# Side chains at the interface between a minibinder and SufE

An exposed leucine, set among acidic residues on a helix, marks the site considered here on SufE, a bacterial Fe-S metabolism protein. The binder is an 80-residue minibinder that meets it with two helices. All structures and all effects on binding described here come from computation, and none from experiment.

Target sequence: METVNERIDQIVEEFVDLDGREKLELLLDFANRLPPLSADYLAKKENEDRRVHECQTSVFLWPEITDGSMQLVAEVAEEAPTVKGFVAILSEAVASRPQTEAQELPDDLLEKMGLADVLGMLRSRGLRAIVSRVRRELIDAE

Starting binder sequence: GMSSAELAARIRELQKQIRVYRVILRKLFEQLENPDLTDEEREQIEDAIEAVLKQMLKLLRDISETREAIRRQRRGGRRR

Modelled complex:
Amino acid sequence: METVNERIDQIVEEFVDLDGREKLELLLDFANRLPPLSADYLAKKENEDRRVHECQTSVFLWPEITDGSMQLVAEVAEEAPTVKGFVAILSEAVASRPQTEAQELPDDLLEKMGLADVLGMLRSRGLRAIVSRVRRELIDAE
Amino acid sequence: GMSSAELAARIRELQKQIRVYRVILRKLFEQLENPDLTDEEREQIEDAIEAVLKQMLKLLRDISETREAIRRQRRGGRRR
Repeated sequence: METVNERIDQIVEEFVDLDGREKLELLLDFANRLPPLSADYLAKKENEDRRVHECQTSVFLWPEITDGSMQLVAEVAEEAPTVKGFVAILSEAVASRPQTEAQELPDDLLEKMGLADVLGMLRSRGLRAIVSRVRRELIDAE
Repeated sequence: GMSSAELAARIRELQKQIRVYRVILRKLFEQLENPDLTDEEREQIEDAIEAVLKQMLKLLRDISETREAIRRQRRGGRRR
């Protein structure tokens, strides 16, 4: 099975040679794959403070460990397709991998993908905050 | 409900709409190449790009749902 680092390398390879328009279209493909919240997580959304307050976009994150394996459940507002696509990438990168691989998520993923130049300053700051929070919470989770 | 032929026609129509939005998206990126844009003009173009992407994502989701509906009809037909 591919490690988080190997998955990240493959995703970065898909993006680096694309122009800005093509990068945004590829993000839409990822956004389309992010599943809606299950009933359990809709209930958790009502009862837990999982919103990423650093983002202007409505983003809710549940970075979790189950039997030593990572999972990222998320909800992103439909108004923010590029944020939704990026969050979907994070979810796919960590899915079912051992918690020890949380360190393999790079803090500079946005830059590695060449997205910082395509997305405005505010969106880039929010996405970096999302990466940092997901990484920290997966490393620290029980 | 919709027949399999009607669902397939719906997918083709949705794909046609995506192609129209791709043309719009390309034109918006061409506008970003103007070196004389003010910060306000650039922000307006970027907001338009996001709005186009939002519509394209809705269309991609509709295609996915329509393909799932076709798959469900095939399973239901097999159980006859």

That leucine, target L28, lies against L53, M56 and L60 of binder helix 2. On binder helix 1, R22 forms a salt bridge with target E25, while L25 and F29 cover the surface around target R21.

## Contacts along the target helix

The first trial makes the binder substitution L60M, and the variant is predicted to bind about as well as the start. Leucine touches target L28, whereas the longer methionine also reaches D29 and N32. The extra reach brings no evident benefit, and leucine stays.

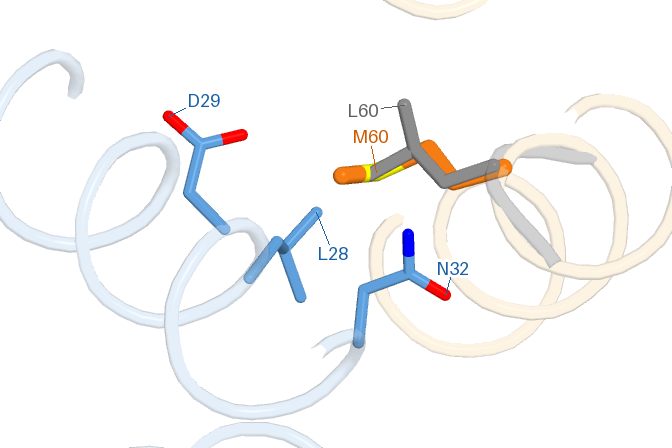
L60M beside target L28, D29 and N32, with the old side chain in gray, the new one in orange and target residues in blue. Each close-up shows one of several predicted models, with close polar atoms joined by dashes; the text goes by what most predictions agree on, which may be fewer bonds.

The next trial examines L25K, and the prediction is a large loss of binding. On helix 1, leucine rests against target R21 and E25; with lysine, the binder cannot be placed reliably. Although a glutamate is nearby, this position probably serves to cover the aliphatic stems of those side chains, and the arginine may repel lysine.

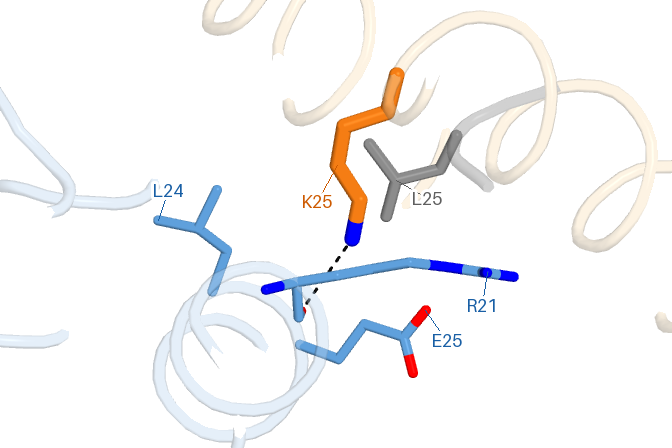
L25K with target R21, L24 and E25.

Together, K16A, E50Y and S64T render the binder more potent in the prediction, making this the best design so far. On helix 2, position 50 trades glutamate's contact with target P81 for tyrosine's with T82 and R123, and threonine keeps serine's hydrogen bond to target N32. Position 16 on helix 1 has no lasting contact either way. Removing a charge from a largely nonpolar surface may help, but the trial isolates no substitution. All three are carried forward.

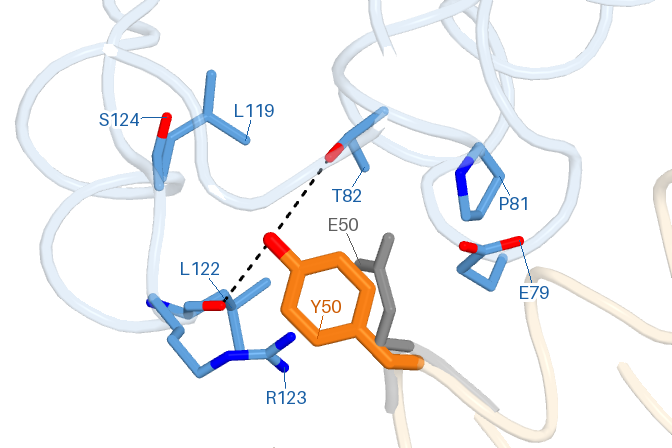
E50Y among target residues including P81, T82, L122 and R123.

For the variant with L25Y, F29Q and M56R, the modelled interface binds far worse, and no dependable pose emerges. Binder L25 and F29 previously covered target G20, R21, L24 and E25, and M56 lay against target E25 and L28. More polar side chains plausibly spoil this hydrophobic cover, so the set is dropped.

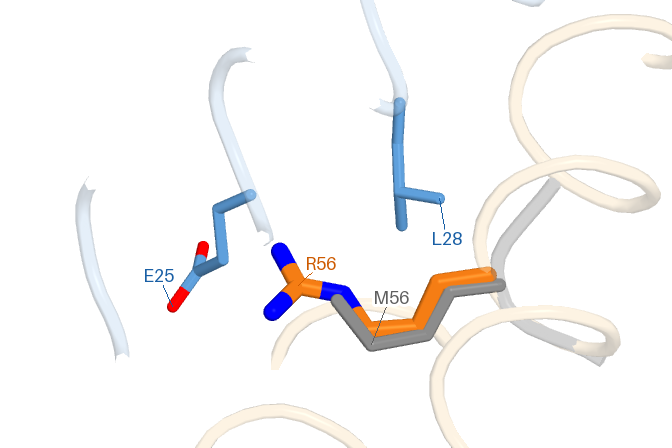
M56R with target E25 and L28, the variant laid onto the earlier design's pose.

## Helix 2 from position 54 to position 46

Next to the best design so far, the K54A variant is expected to bind about equally well. Lysine lies against target E79 without a salt bridge, and alanine touches target P81 instead. The long charged side chain seems dispensable here, but without a gain it is retained.

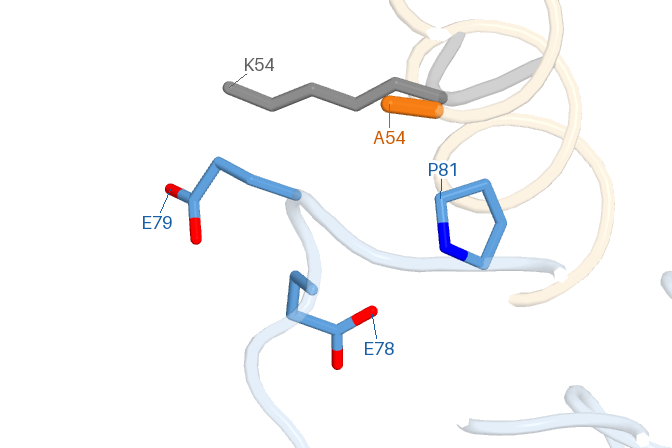
K54A with target E78, E79 and P81.

With Y50V, the predicted result is enhanced binding, and the variant becomes the best design so far. Tyrosine's contacts with target T82 and R123 give way to valine's with L122. Elsewhere, binder F29 gains target M121, binder E43 meets target R123, and binder E46 forms a salt bridge with that arginine. A compact hydrophobic side chain appears to suit the leucine while letting neighbouring residues settle closer.

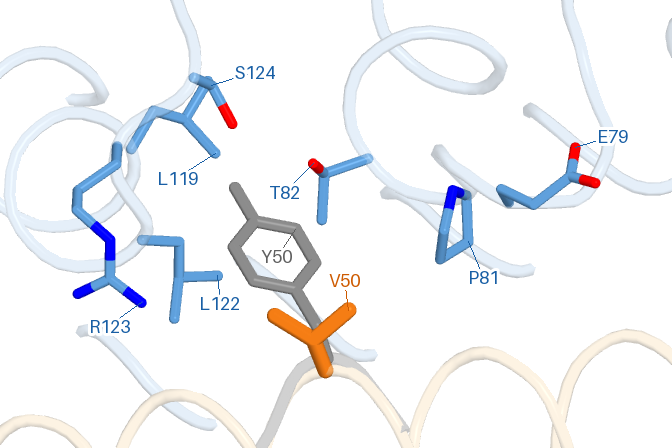
Y50V among target residues including T82, L122 and R123.

E46N leaves the binder far less potent in the prediction. Glutamate touches target M121 and pairs with R123, whereas asparagine holds no stable contact. The pose shifts, binder F29 and L32 lose target M121, and binder I49 loses target L122. The salt bridge may therefore secure the hydrophobic contacts around it.

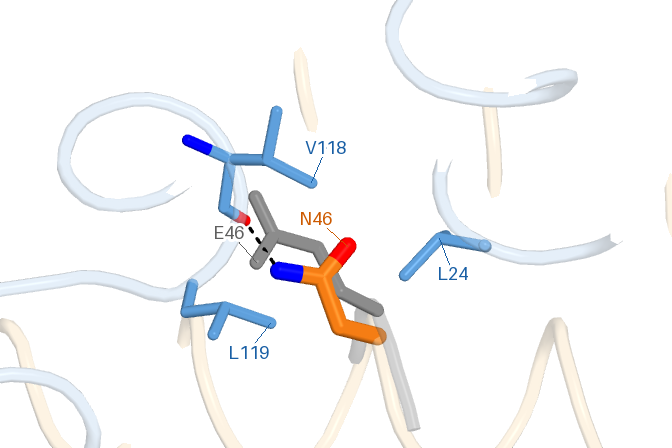
E46N with target L24, V118 and L119, the old binder laid onto the new pose.

For the E46L variant, the computed interface also binds far worse. Leucine keeps neither of glutamate's partners, and binder F29, E43 and I49 part from target M121, R123 and L122, respectively. Since neither a polar nor a hydrophobic neutral residue serves, the negative charge probably matters, and E46 is kept.

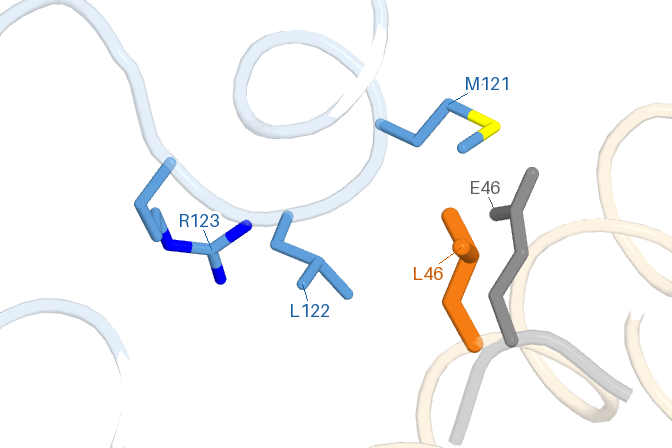
E46L with target M121, L122 and R123.

## The surface around target L28 and P81

Compared with the best design so far, L60E is predicted to bind far worse. Leucine in this design touches target L28 and N32, but the glutamate variant has no reliable placement. Given that methionine is tolerated, the likely difficulty is a negative charge against target L28 and close to D29.

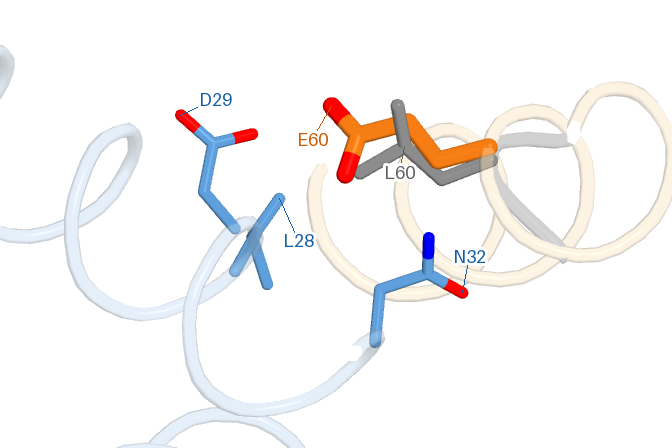
L60E with target L28, D29 and N32, the variant laid onto the earlier design's pose.

A trial combining E43W, L53V and R61T gives sharply reduced predicted binding and an uncertain pose. It alters three helix 2 contacts: E43 with target R123, L53 with target L24 and L28, and R61's salt bridge with target E78. Shorter hydrophobic reach or lost charge pairing could each contribute, and none of the substitutions is adopted.

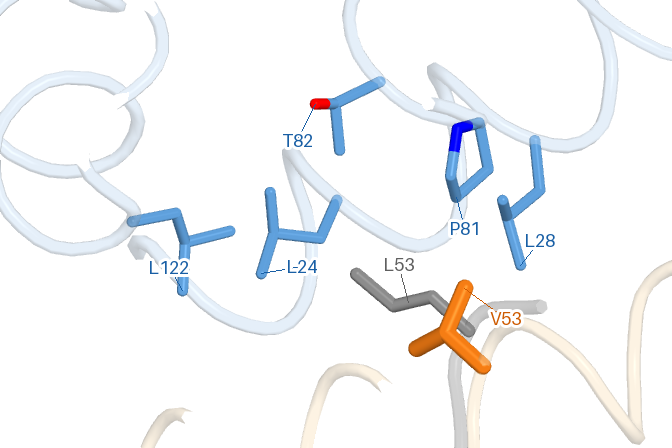
L53V near target L24, L28 and P81, the variant laid onto the earlier design's pose.

L57I makes the binder much less potent in the model. Leucine on helix 2 fits among target A31, N32 and P81, while its isomer yields no trustworthy complex. Hydrophobicity hardly changes, so shape is the likelier cause: isoleucine branches nearer the backbone and may fit this space poorly. Leucine stays.

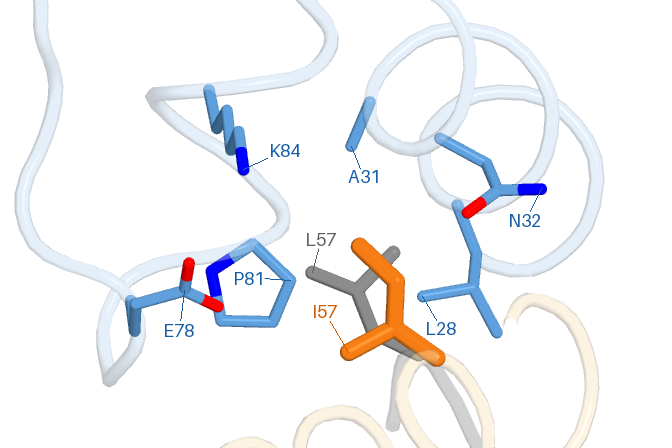
L57I among target residues including A31, N32 and P81.

With R22P, E46R and K54A, the interface is expected to bind far worse, and its geometry is unresolved. The substitutions remove the side chains that form salt bridges with target E25 and R123. Proline may also distort helix 1, and arginine at position 46 would face a like charge. K54A had little effect on an earlier design, which makes it the least likely cause. The set is discarded.

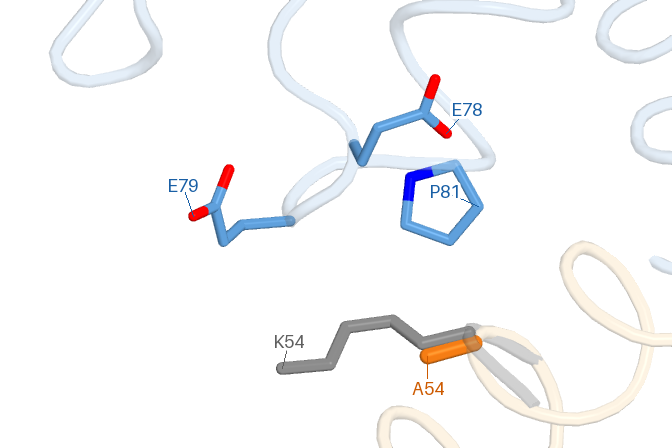
K54A with target E78, E79 and P81, the variant laid onto the earlier design's pose.

Beside the best design so far, the variant with I49M, K54N and M56L has far weaker predicted binding. These helix 2 positions keep their target partners: L122 for 49, E79 and P81 for 54, and L28 for 56. However, binder L25 loses target E25, and binder V50 loses target L122. The contacts only partly explain so large a decline, and the variant is set aside.

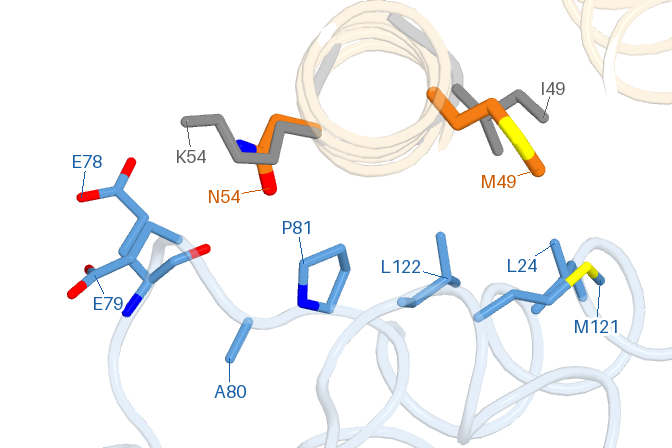
K54N and I49M among target residues including E79, P81 and L122.

For L32S, L53M and L57F together, the prediction is again a large loss. On helix 1, serine gives up leucine's contact with target M121. Methionine still meets target L24 and L28, and phenylalanine adds target L28 and K84 to the partners of position 57. Yet binder E43, K54 and L60 lose target R123, P81 and N32, respectively. The ring may wedge the surfaces apart, although its effect is not isolated.

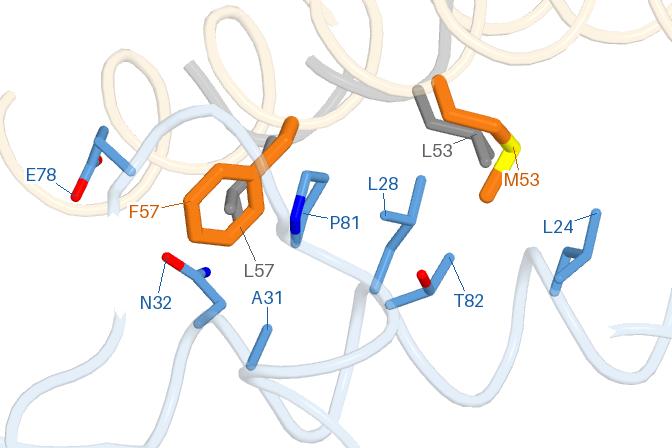
L57F and L53M among target residues including L24, L28, A31 and P81.

L53R, K54R and L57M render the modelled binder far less potent, with no credible pose. Arginine at position 53 would bring a charge to target L24 and L28, where leucine offers a nonpolar match. The changes facing target E79, P81 and A31 may contribute too, and the earlier residues remain.

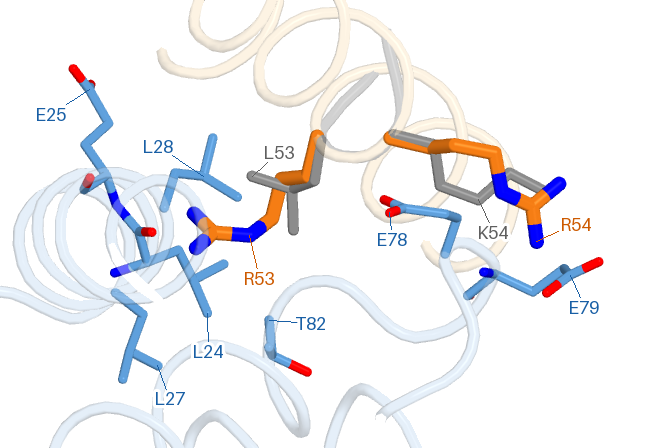
L53R and K54R near target L24, L28 and E79, the variant laid onto the earlier design's pose.

## Helix 2 beside target N32

For the R61D variant, the predicted interface binds far worse and cannot be positioned with confidence. Arginine forms a salt bridge with target E78 and a backbone hydrogen bond with N32, despite lying near target K84. Aspartate is shorter and would repel E78, which suggests that the original pairing outweighs any repulsion from the lysine.

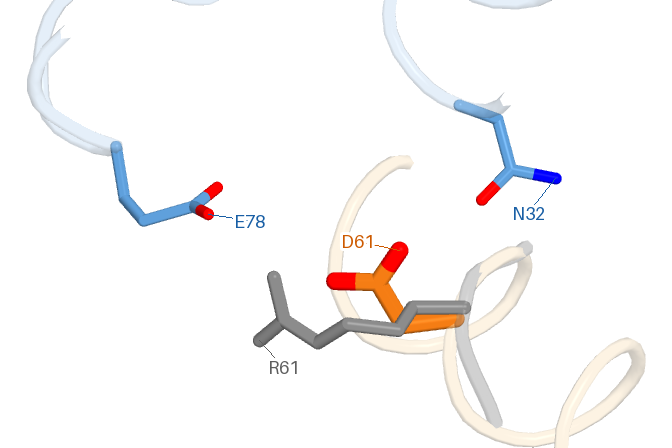
R61D with target N32 and E78, the variant laid onto the earlier design's pose.

Tried again on the best design so far, L60M is computed to bind about equally well. Methionine keeps leucine's contacts with target L28 and N32 and adds D29. Either hydrophobic residue seems adequate in both backgrounds, and leucine is retained.

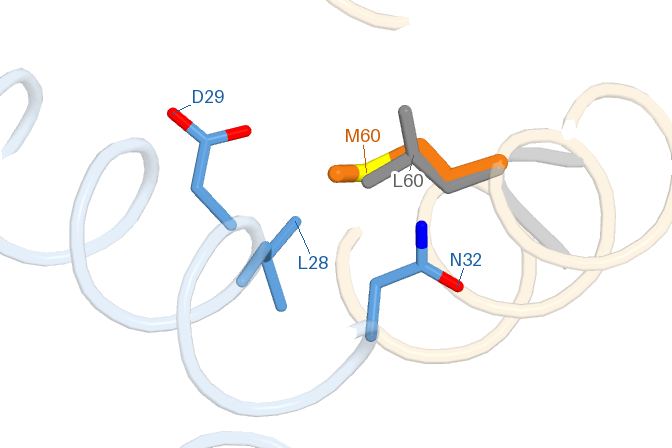
L60M with target L28, D29 and N32.

## Helix 1 and outlying positions

The trial of L25Y, F29D and E43Y predicts greatly reduced binding, with no well-defined complex. Binder F29 ordinarily spreads over target G20, R21, L24 and M121, a surface that a small charged aspartate is unlikely to cover. The tyrosines replace side chains facing target R21, E25 and R123, so responsibility cannot be assigned. None is kept.

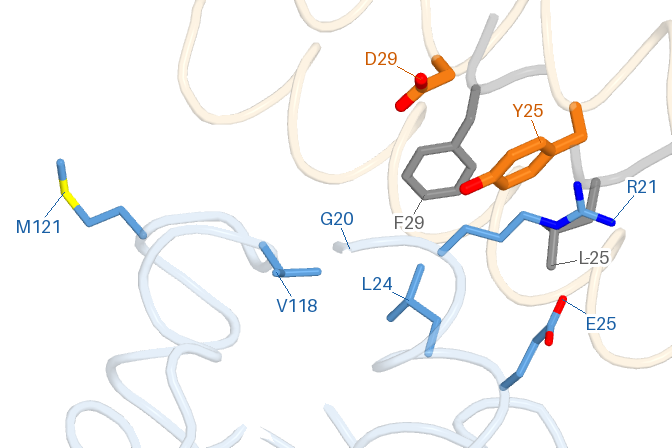
F29D and L25Y among target residues including G20, R21, L24 and E25.

R19K, D36N and R75S leave predicted potency about the same. Position 19 is on helix 1 and the others are in binder loops, and none engages the target consistently before or after. That probably explains the indifference, and they are not carried forward.

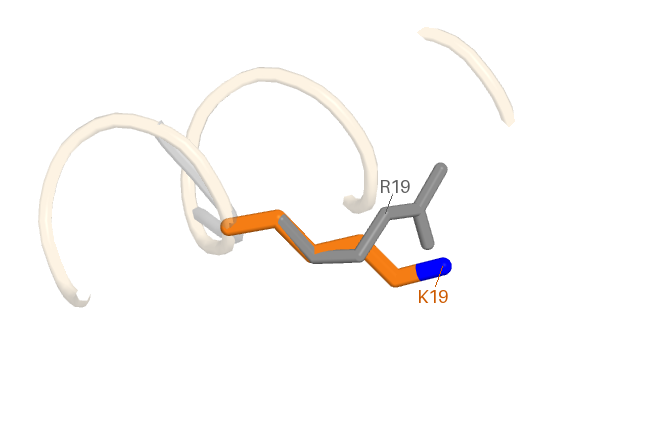
R19K, with no target residue close enough to be drawn.

## The interface as a whole

The best design overall carries K16A, E50V and S64T, and is predicted to bind better than the start.

Final binder sequence: GMSSAELAARIRELQAQIRVYRVILRKLFEQLENPDLTDEEREQIEDAIVAVLKQMLKLLRDITETREAIRRQRRGGRRR

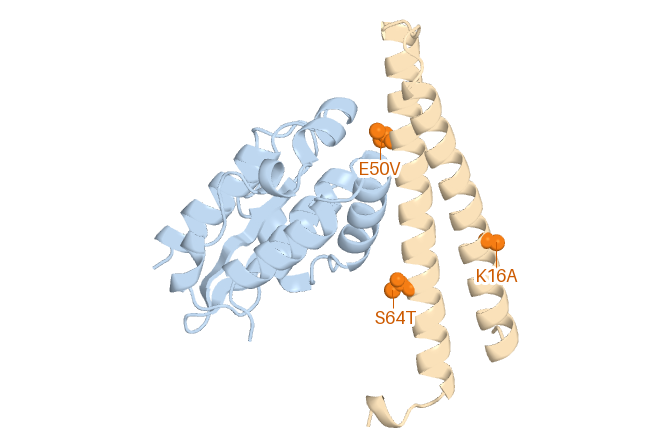
The final complex, with the target in pale blue, the binder in pale orange and side chains that differ from the start as orange spheres.

The predictions favor a close-fitting hydrophobic centre. Binder L53, M56 and L60 surround target L28, L57 sits among target A31, N32 and P81, and L25 and F29 cover the surface near target R21. Single substitutions support leucine over isoleucine at 57, leucine over lysine at 25, leucine or methionine at 60, and compact valine over tyrosine at 50, facing target L122. The preferences at 29, 53 and 56 are less certain, since they rest on combined substitutions.

Around this centre, the predictions favor complementary charges: glutamate at 46 for target R123, arginine at 61 for target E78 and, less directly supported, arginine at 22 for target E25. Position 54 appears more permissive. The changes to avoid, by the same evidence, are adding charge to the hydrophobic face, altering its shape at position 57, and neutralizing or reversing the flanking salt bridges.